Designing a nanobody against UPF0102 protein E6K72_04735

The target is UPF0102 protein E6K72_04735, from an unclassified member of Candidatus Eisenbacteria.

Target sequence: MLPSASAGPAPSKGTLMGTGNVRGARGESLAAAWLELAGCAVIGRNVRLGGVEVDLLAREGETRVVVEVKLRGRSDYGGAALAVDHAKRGRLVRAAHALEQSGVPAVRIDVIAIETEADGLTLRHYRNAVTE

Starting nanobody (VHH): EVQLVESGGGLVQPGGSLRLSCAASGFTISSFEMSWVRQAPGKGLEWIGRINTKGTAYYNPSLQSLVTISRDNSKNTLYLQMNSLRAEDTATYYCARLYFDDPPEMYWGQGTTVTVSS

Folding the sequences together gives this model.
Amino acid sequence: MLPSASAGPAPSKGTLMGTGNVRGARGESLAAAWLELAGCAVIGRNVRLGGVEVDLLAREGETRVVVEVKLRGRSDYGGAALAVDHAKRGRLVRAAHALEQSGVPAVRIDVIAIETEADGLTLRHYRNAVTE
Amino acid sequence: EVQLVESGGGLVQPGGSLRLSCAASGFTISSFEMSWVRQAPGKGLEWIGRINTKGTAYYNPSLQSLVTISRDNSKNTLYLQMNSLRAEDTATYYCARLYFDDPPEMYWGQGTTVTVSS
Repeated sequence: MLPSASAGPAPSKGTLMGTGNVRGARGESLAAAWLELAGCAVIGRNVRLGGVEVDLLAREGETRVVVEVKLRGRSDYGGAALAVDHAKRGRLVRAAHALEQSGVPAVRIDVIAIETEADGLTLRHYRNAVTE
Repeated sequence: EVQLVESGGGLVQPGGSLRLSCAASGFTISSFEMSWVRQAPGKGLEWIGRINTKGTAYYNPSLQSLVTISRDNSKNTLYLQMNSLRAEDTATYYCARLYFDDPPEMYWGQGTTVTVSS
């Protein structure tokens, strides 16, 4: 189940170390790279679906995967790392419905949590983490 | 505490070779799949390849003839050998620990920078 050779086609702007946005941009880029390694094809970044902007849109076989990327501090444990507030859950569900109504037969919503470490970042991928 | 420390980057001339190292601590490197990933300035991340727990390496087909991933379990260290380097290989190179069970997880180091220039 190896990623394709075309990992990372979405261009990113150069980011200097030490800016507050470096972790955010690195987080989405890391999530996209992980998805390609895990056998998904990343087909969009910051995509508008049904009036909602989603962080990443991916494909796994015939399934479209709406992906929310969360940056968390290391002190967050377990369930807190998975938390998506009520309003954001509603927006993600609306995005998924827009895909379903466009004829996509299988849609799911994943969360990729990226946690800071002293010397690195840990990524965890929660499949089908948002329903309803 | 899990750490991945990449080293061996620097300035190299086109056509040259370089070996990068990734020293792991806080876990046994042979118990996880490991990967190398790179990010060129202004570009997205590109995976280079991975090595499974049995020691079998798989590569991005576009890079396969130029790179070799290996590990030395006695030193708990992962290596990336790069040959015939070109200007487009200028990037920050990151070592990653991969876990594909539930939940899937990746731990990502700080990186080492390679500059290919005359």

The site combines a helical face (target S29, L30, A33, W34, E36 and L37), strand residues E117 and G120 to Y126, and loop residues L16 and D119. Numbering runs sequentially along each chain, without an antibody scheme.

All structures and binding outcomes here are computational predictions, not experimental measurements. Each trial mutates the running best and is compared with it, beginning with the starting nanobody, which cannot be placed reliably on the target.

1. S35I+Y107H, in CDR1 and CDR3, scores about level with the starting design. Neither version settles into a dependable pose, so there are no contacts to interpret, and neither mutation is kept.

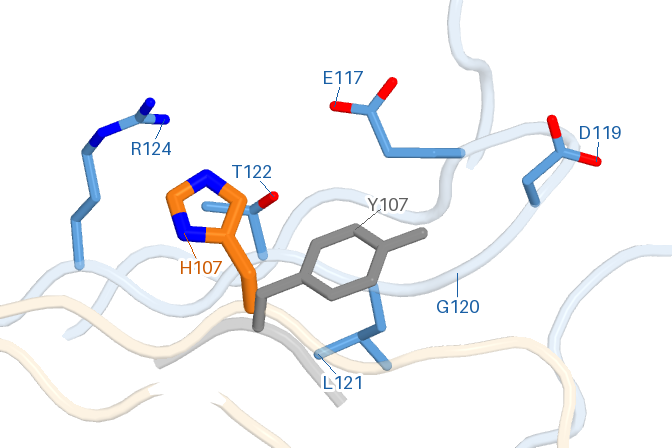
Y107H near target E117, D119 to T122 and R124, with the old side chain gray, the new one orange and target residues blue. These views use one predicted model apiece and draw its polar contacts as dashes; a bond that most other predictions lack is treated as absent in the text.

2. L98I+M106W, both in CDR3, scores above the starting design and becomes the running best. A credible pose now appears. Binder I98 rests against target W34 and L37, while binder W106 spans target L30, A33, W34 and L37 on the helix and L123 on the strand, also forming a backbone hydrogen bond with L123. A broad indole ring plausibly suits this hydrophobic patch, although the trial cannot divide the credit between the mutations.

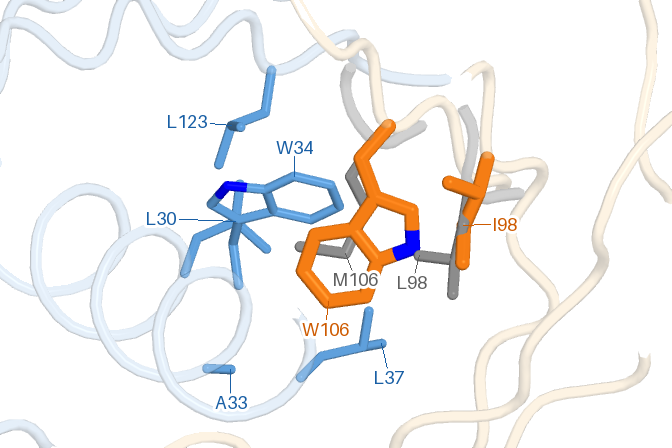
L98I+M106W with target L30, A33, W34, L37 and L123.

3. F32Y+P104A scores far above the running best and is carried forward. Binder position 32, in CDR1, has no lasting target contact in either form. In CDR3, A104 keeps the proline's contact with target W34 and its backbone hydrogen bond to H125, but no longer leans on H125. The pose shifts, and binder E105 leaves target T122. Alanine may let the backbone pair more comfortably with the target strand, but its effect is not isolated.

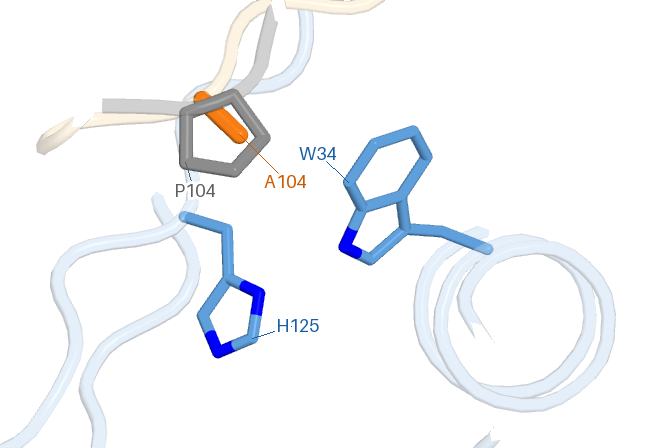
P104A with target W34 and H125.

4. With D102P, the design scores above the running best and replaces it. The CDR3 aspartate only grazes target H125, Y126 and R127, and the proline makes no persistent contact. As the pose adjusts, binder E105 regains target T122 and binder P103 loses target R124. Proline restricts backbone motion, so the benefit may come from shaping the loop.

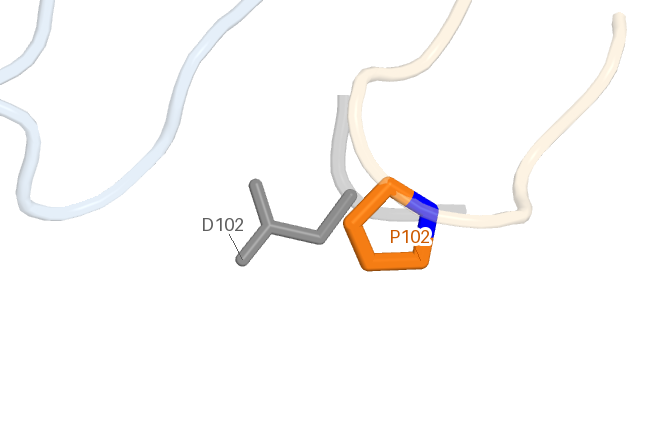
D102P, with the old binder laid onto the new pose and no target residue near enough to draw.

5. A57T+I98L+E105T+W106M scores far below the running best and is dropped. In a shifted pose, binder position 57 in CDR2 stays off the target, and L98 still meets target W34. Binder T105 touches target R124 but loses the glutamate's salt bridge to it, along with the T122 contact. Binder M106 gives up target A33 and L37. Lost charge pairing or reduced hydrophobic cover could matter, and this trial cannot separate them.

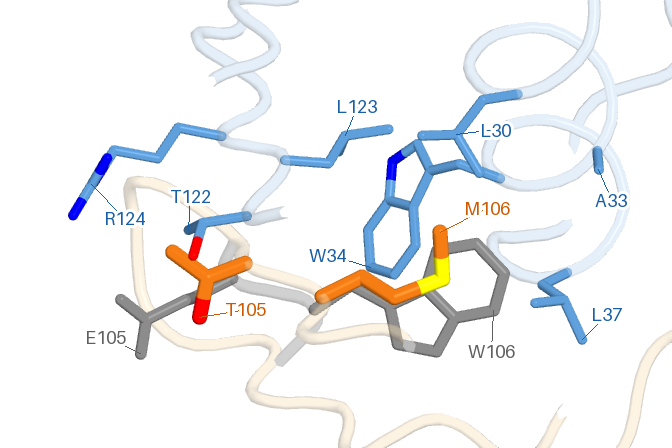
E105T+W106M with target L30, A33, W34, L37 and T122 to R124.

6. A57V scores below the running best and is not kept. Neither side chain holds a contact with the target. The pose moves, taking binder E1 away from the like-charged target D119, which should if anything help. The contacts do not explain this result.

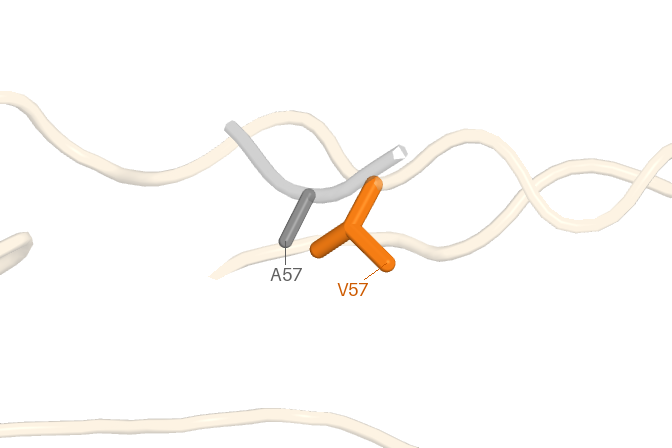
A57V, with no target residue close enough to show.

7. P103W+A104N, in CDR3, scores far below the running best and is discarded. Beforehand, binder P103 lies against target Y126, and A104 touches target W34 while pairing with the H125 backbone. Afterward, the nanobody has no reliable placement. Added bulk or the loss of proline's rigidity may disrupt the pairing.

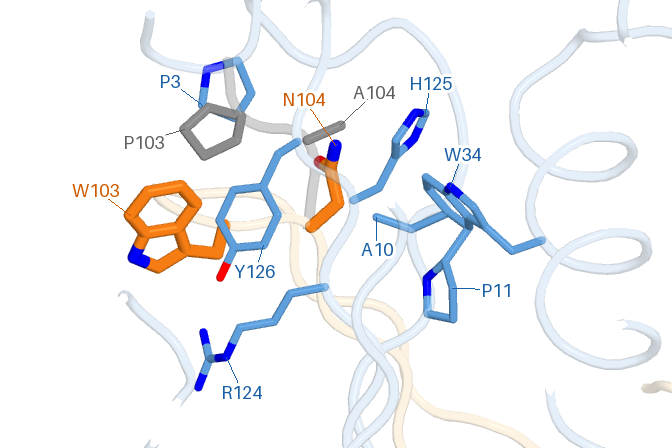
P103W+A104N with target residues including W34, R124, H125 and Y126.

8. The pair I98W+P103F scores far below the running best, which stays in place. Large aromatics replace the binder residues that meet target W34 and Y126, and the pose becomes uncertain. Crowding is a reasonable guess. This trial and the previous one both remove P103, but neither does so alone.

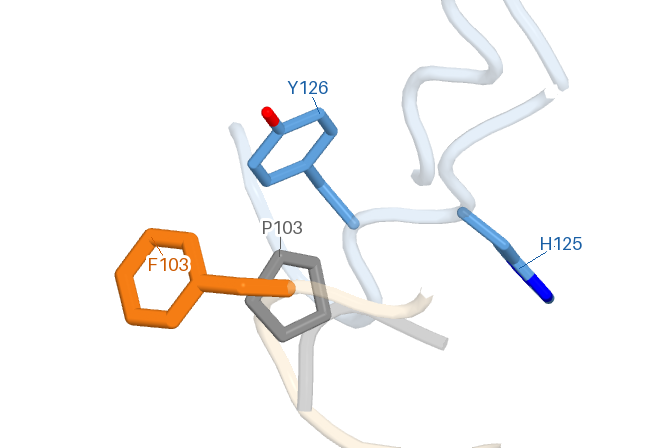
P103F with target H125 and Y126, the variant laid onto the earlier design's pose.

9. W106I scores below the running best, so tryptophan stays. Isoleucine retains target W34 and L123 and the backbone hydrogen bond, but loses L30, A33 and L37. The nanobody repositions: its Q3 and Q110 reach target D119 and its Y107 reaches E117, while framework L45 loses a hydrogen bond to target S29 and framework W47 leaves E36. The new contacts apparently do not make up for a looser fit along the helix.

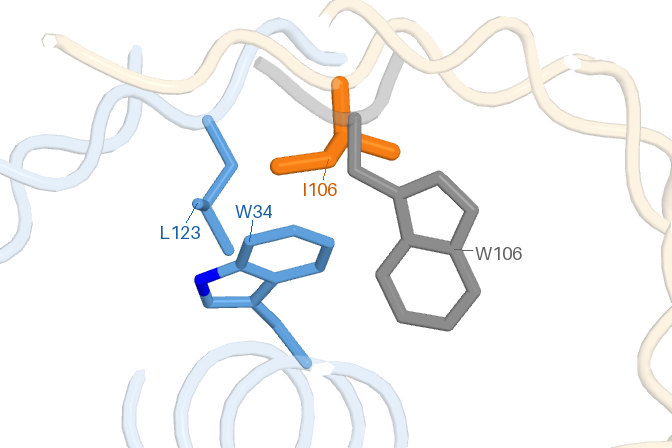
W106I with target W34 and L123, the old binder laid onto the new pose.

10. W106M, restoring the starting residue, scores far below the running best and is rejected. Methionine also keeps target W34, L123 and the backbone bond while losing L30, A33 and L37. In the altered pose, binder Q3, I98 and Y107 pick up target D119, L37 and E117, respectively. This reversal isolates the value of W106 and could be enough to account for trial 5. Why methionine fares worse than isoleucine is unclear from the contacts.

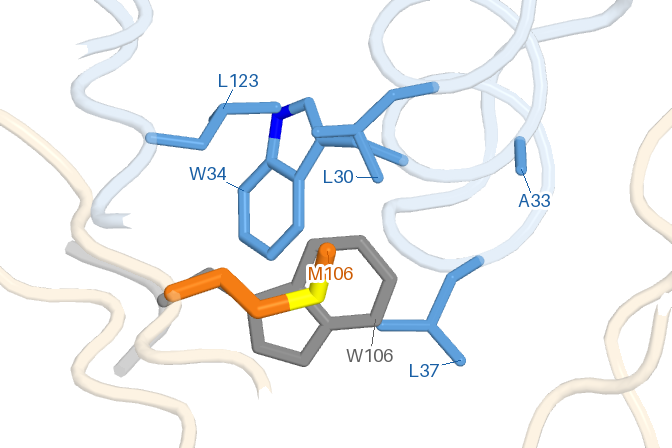
W106M with target L30, A33, W34, L37 and L123.

11. A104W scores below the running best and is set aside. Tryptophan preserves the contact with target W34 and the backbone bond to H125, and adds packing against H125 and R127, while the pose shifts. Touching more of the target need not help, since accommodating the ring may disturb the fit elsewhere.

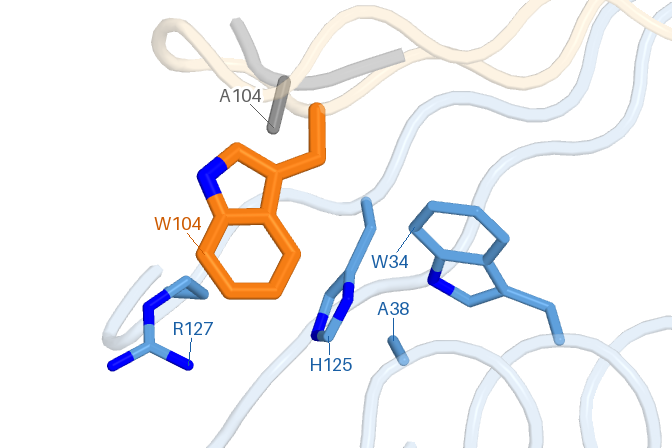
A104W with target W34, A38, H125 and R127.

12. I98W+P103S+A104T+W106F scores far below the running best and goes no further. The replaced CDR3 residues together touch the target helix and Y126 and supply backbone bonds to L123 and H125. With all of them changed, no trustworthy pose remains, and no single mutation can be blamed.

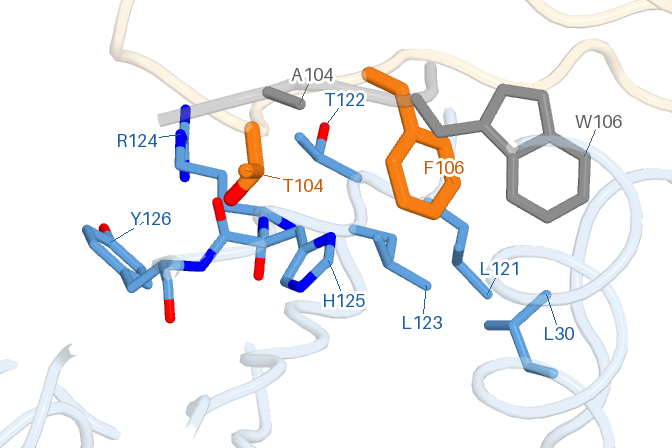
A104T+W106F with target L30 and L121 to Y126, the variant laid onto the earlier design's pose.

13. The combination T28K+I98L+Y99K+W106M scores far below the running best and is dropped. Binder position 28 remains out of contact, L98 keeps target W34, and K99 brushes W34 where tyrosine had no stable contact. Binder M106 again loses target L30, A33 and L37. The shifted nanobody gains contacts with target V22, A38 and D119, while its W47 leaves E36 and its E1 moves away from D119. Given trial 10, W106M may suffice to explain the fall, leaving the other mutations unjudged.

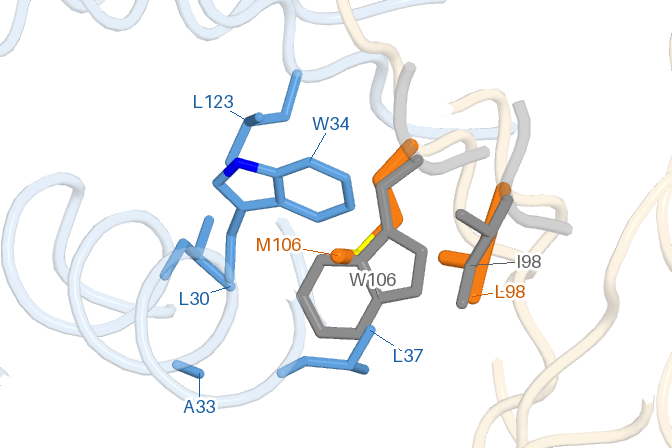
I98L+W106M with target L30, A33, W34, L37 and L123.

14. W106F scores far below the running best and is not retained. Phenylalanine holds target W34, L37, L123 and the backbone bond, but misses L30 and A33. As the pose changes, binder Y94 gains a hydrogen bond to target R26, while binder W47 and E105 lose target E36 and T122. Aromatic character alone seems insufficient. Isoleucine is smaller yet costs less, so the preference for tryptophan probably reflects its particular shape as well as its size.

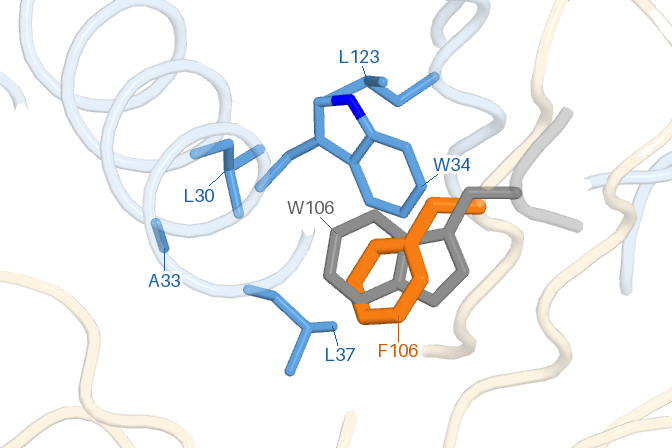
W106F with target L30, A33, W34, L37 and L123.

15. I29F+Y58I+D101G+E105T scores above the running best and is kept. Binder positions 29, 58 and 101, one in each CDR, have no sustained target contact before or after. Binder T105 gives up the salt bridge to target R124 and only skims T122 to R124, while binder P103 regains R124. The salt bridge therefore appears dispensable in this setting. Glycine might ease the CDR3 turn, but the contacts do not identify the source of the gain.

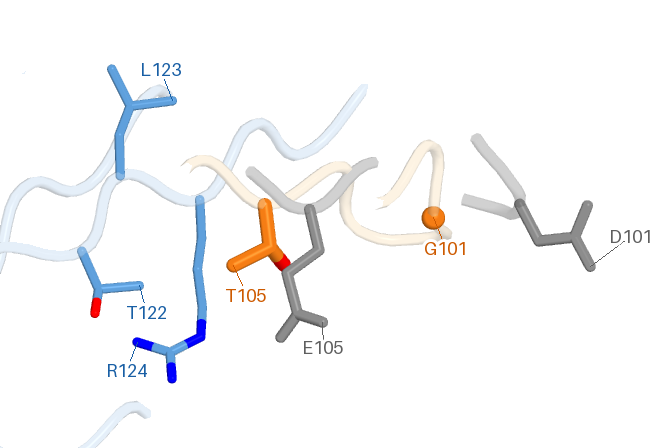
D101G+E105T with target T122, L123 and R124.

The best design overall comes from trial 15 and carries I29F+F32Y+Y58I+L98I+D101G+D102P+P104A+E105T+M106W. It scores far above the start, and its interface is predicted with confidence.

Its sequence is: EVQLVESGGGLVQPGGSLRLSCAASGFTFSSYEMSWVRQAPGKGLEWIGRINTKGTAIYNPSLQSLVTISRDNSKNTLYLQMNSLRAEDTATYYCARIYFGPPATWYWGQGTTVTVSS

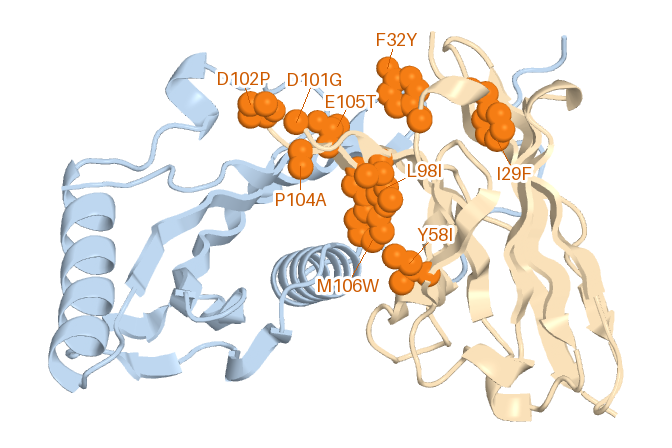
The whole final complex, with the target pale blue, the binder pale orange and side chains that differ from the start as orange spheres.

The predictions favor a binder that covers the target's hydrophobic helix face while pairing with the neighboring strand. Binder A104, W106 and W108 make backbone hydrogen bonds to target H125, L123 and L121, respectively. The clearest side-chain preference is tryptophan at 106, bridging helix and strand. Around it, the favored design has a small alanine at 104 and an aliphatic isoleucine at 98 against target W34, a proline at 103 against target R124 and Y126, and another proline at 102, off the interface. Positions 98 and 103 are tested only in combinations, so their preferences are less certain.

Unchanged residues complete the modeled interface. Hydrophobic framework residues L45, W47 and W108 together cover target L16, L30, E36 and L37, while binder L45, R50 and Y107 form hydrogen bonds to target S29, the L37 backbone and D119, respectively. A negative charge at binder position 105 appears optional. For predicted binding, the changes to avoid are isoleucine, methionine or phenylalanine at 106, tryptophan at 104, valine at 57, and combinations that replace P103 while enlarging 98 or 104.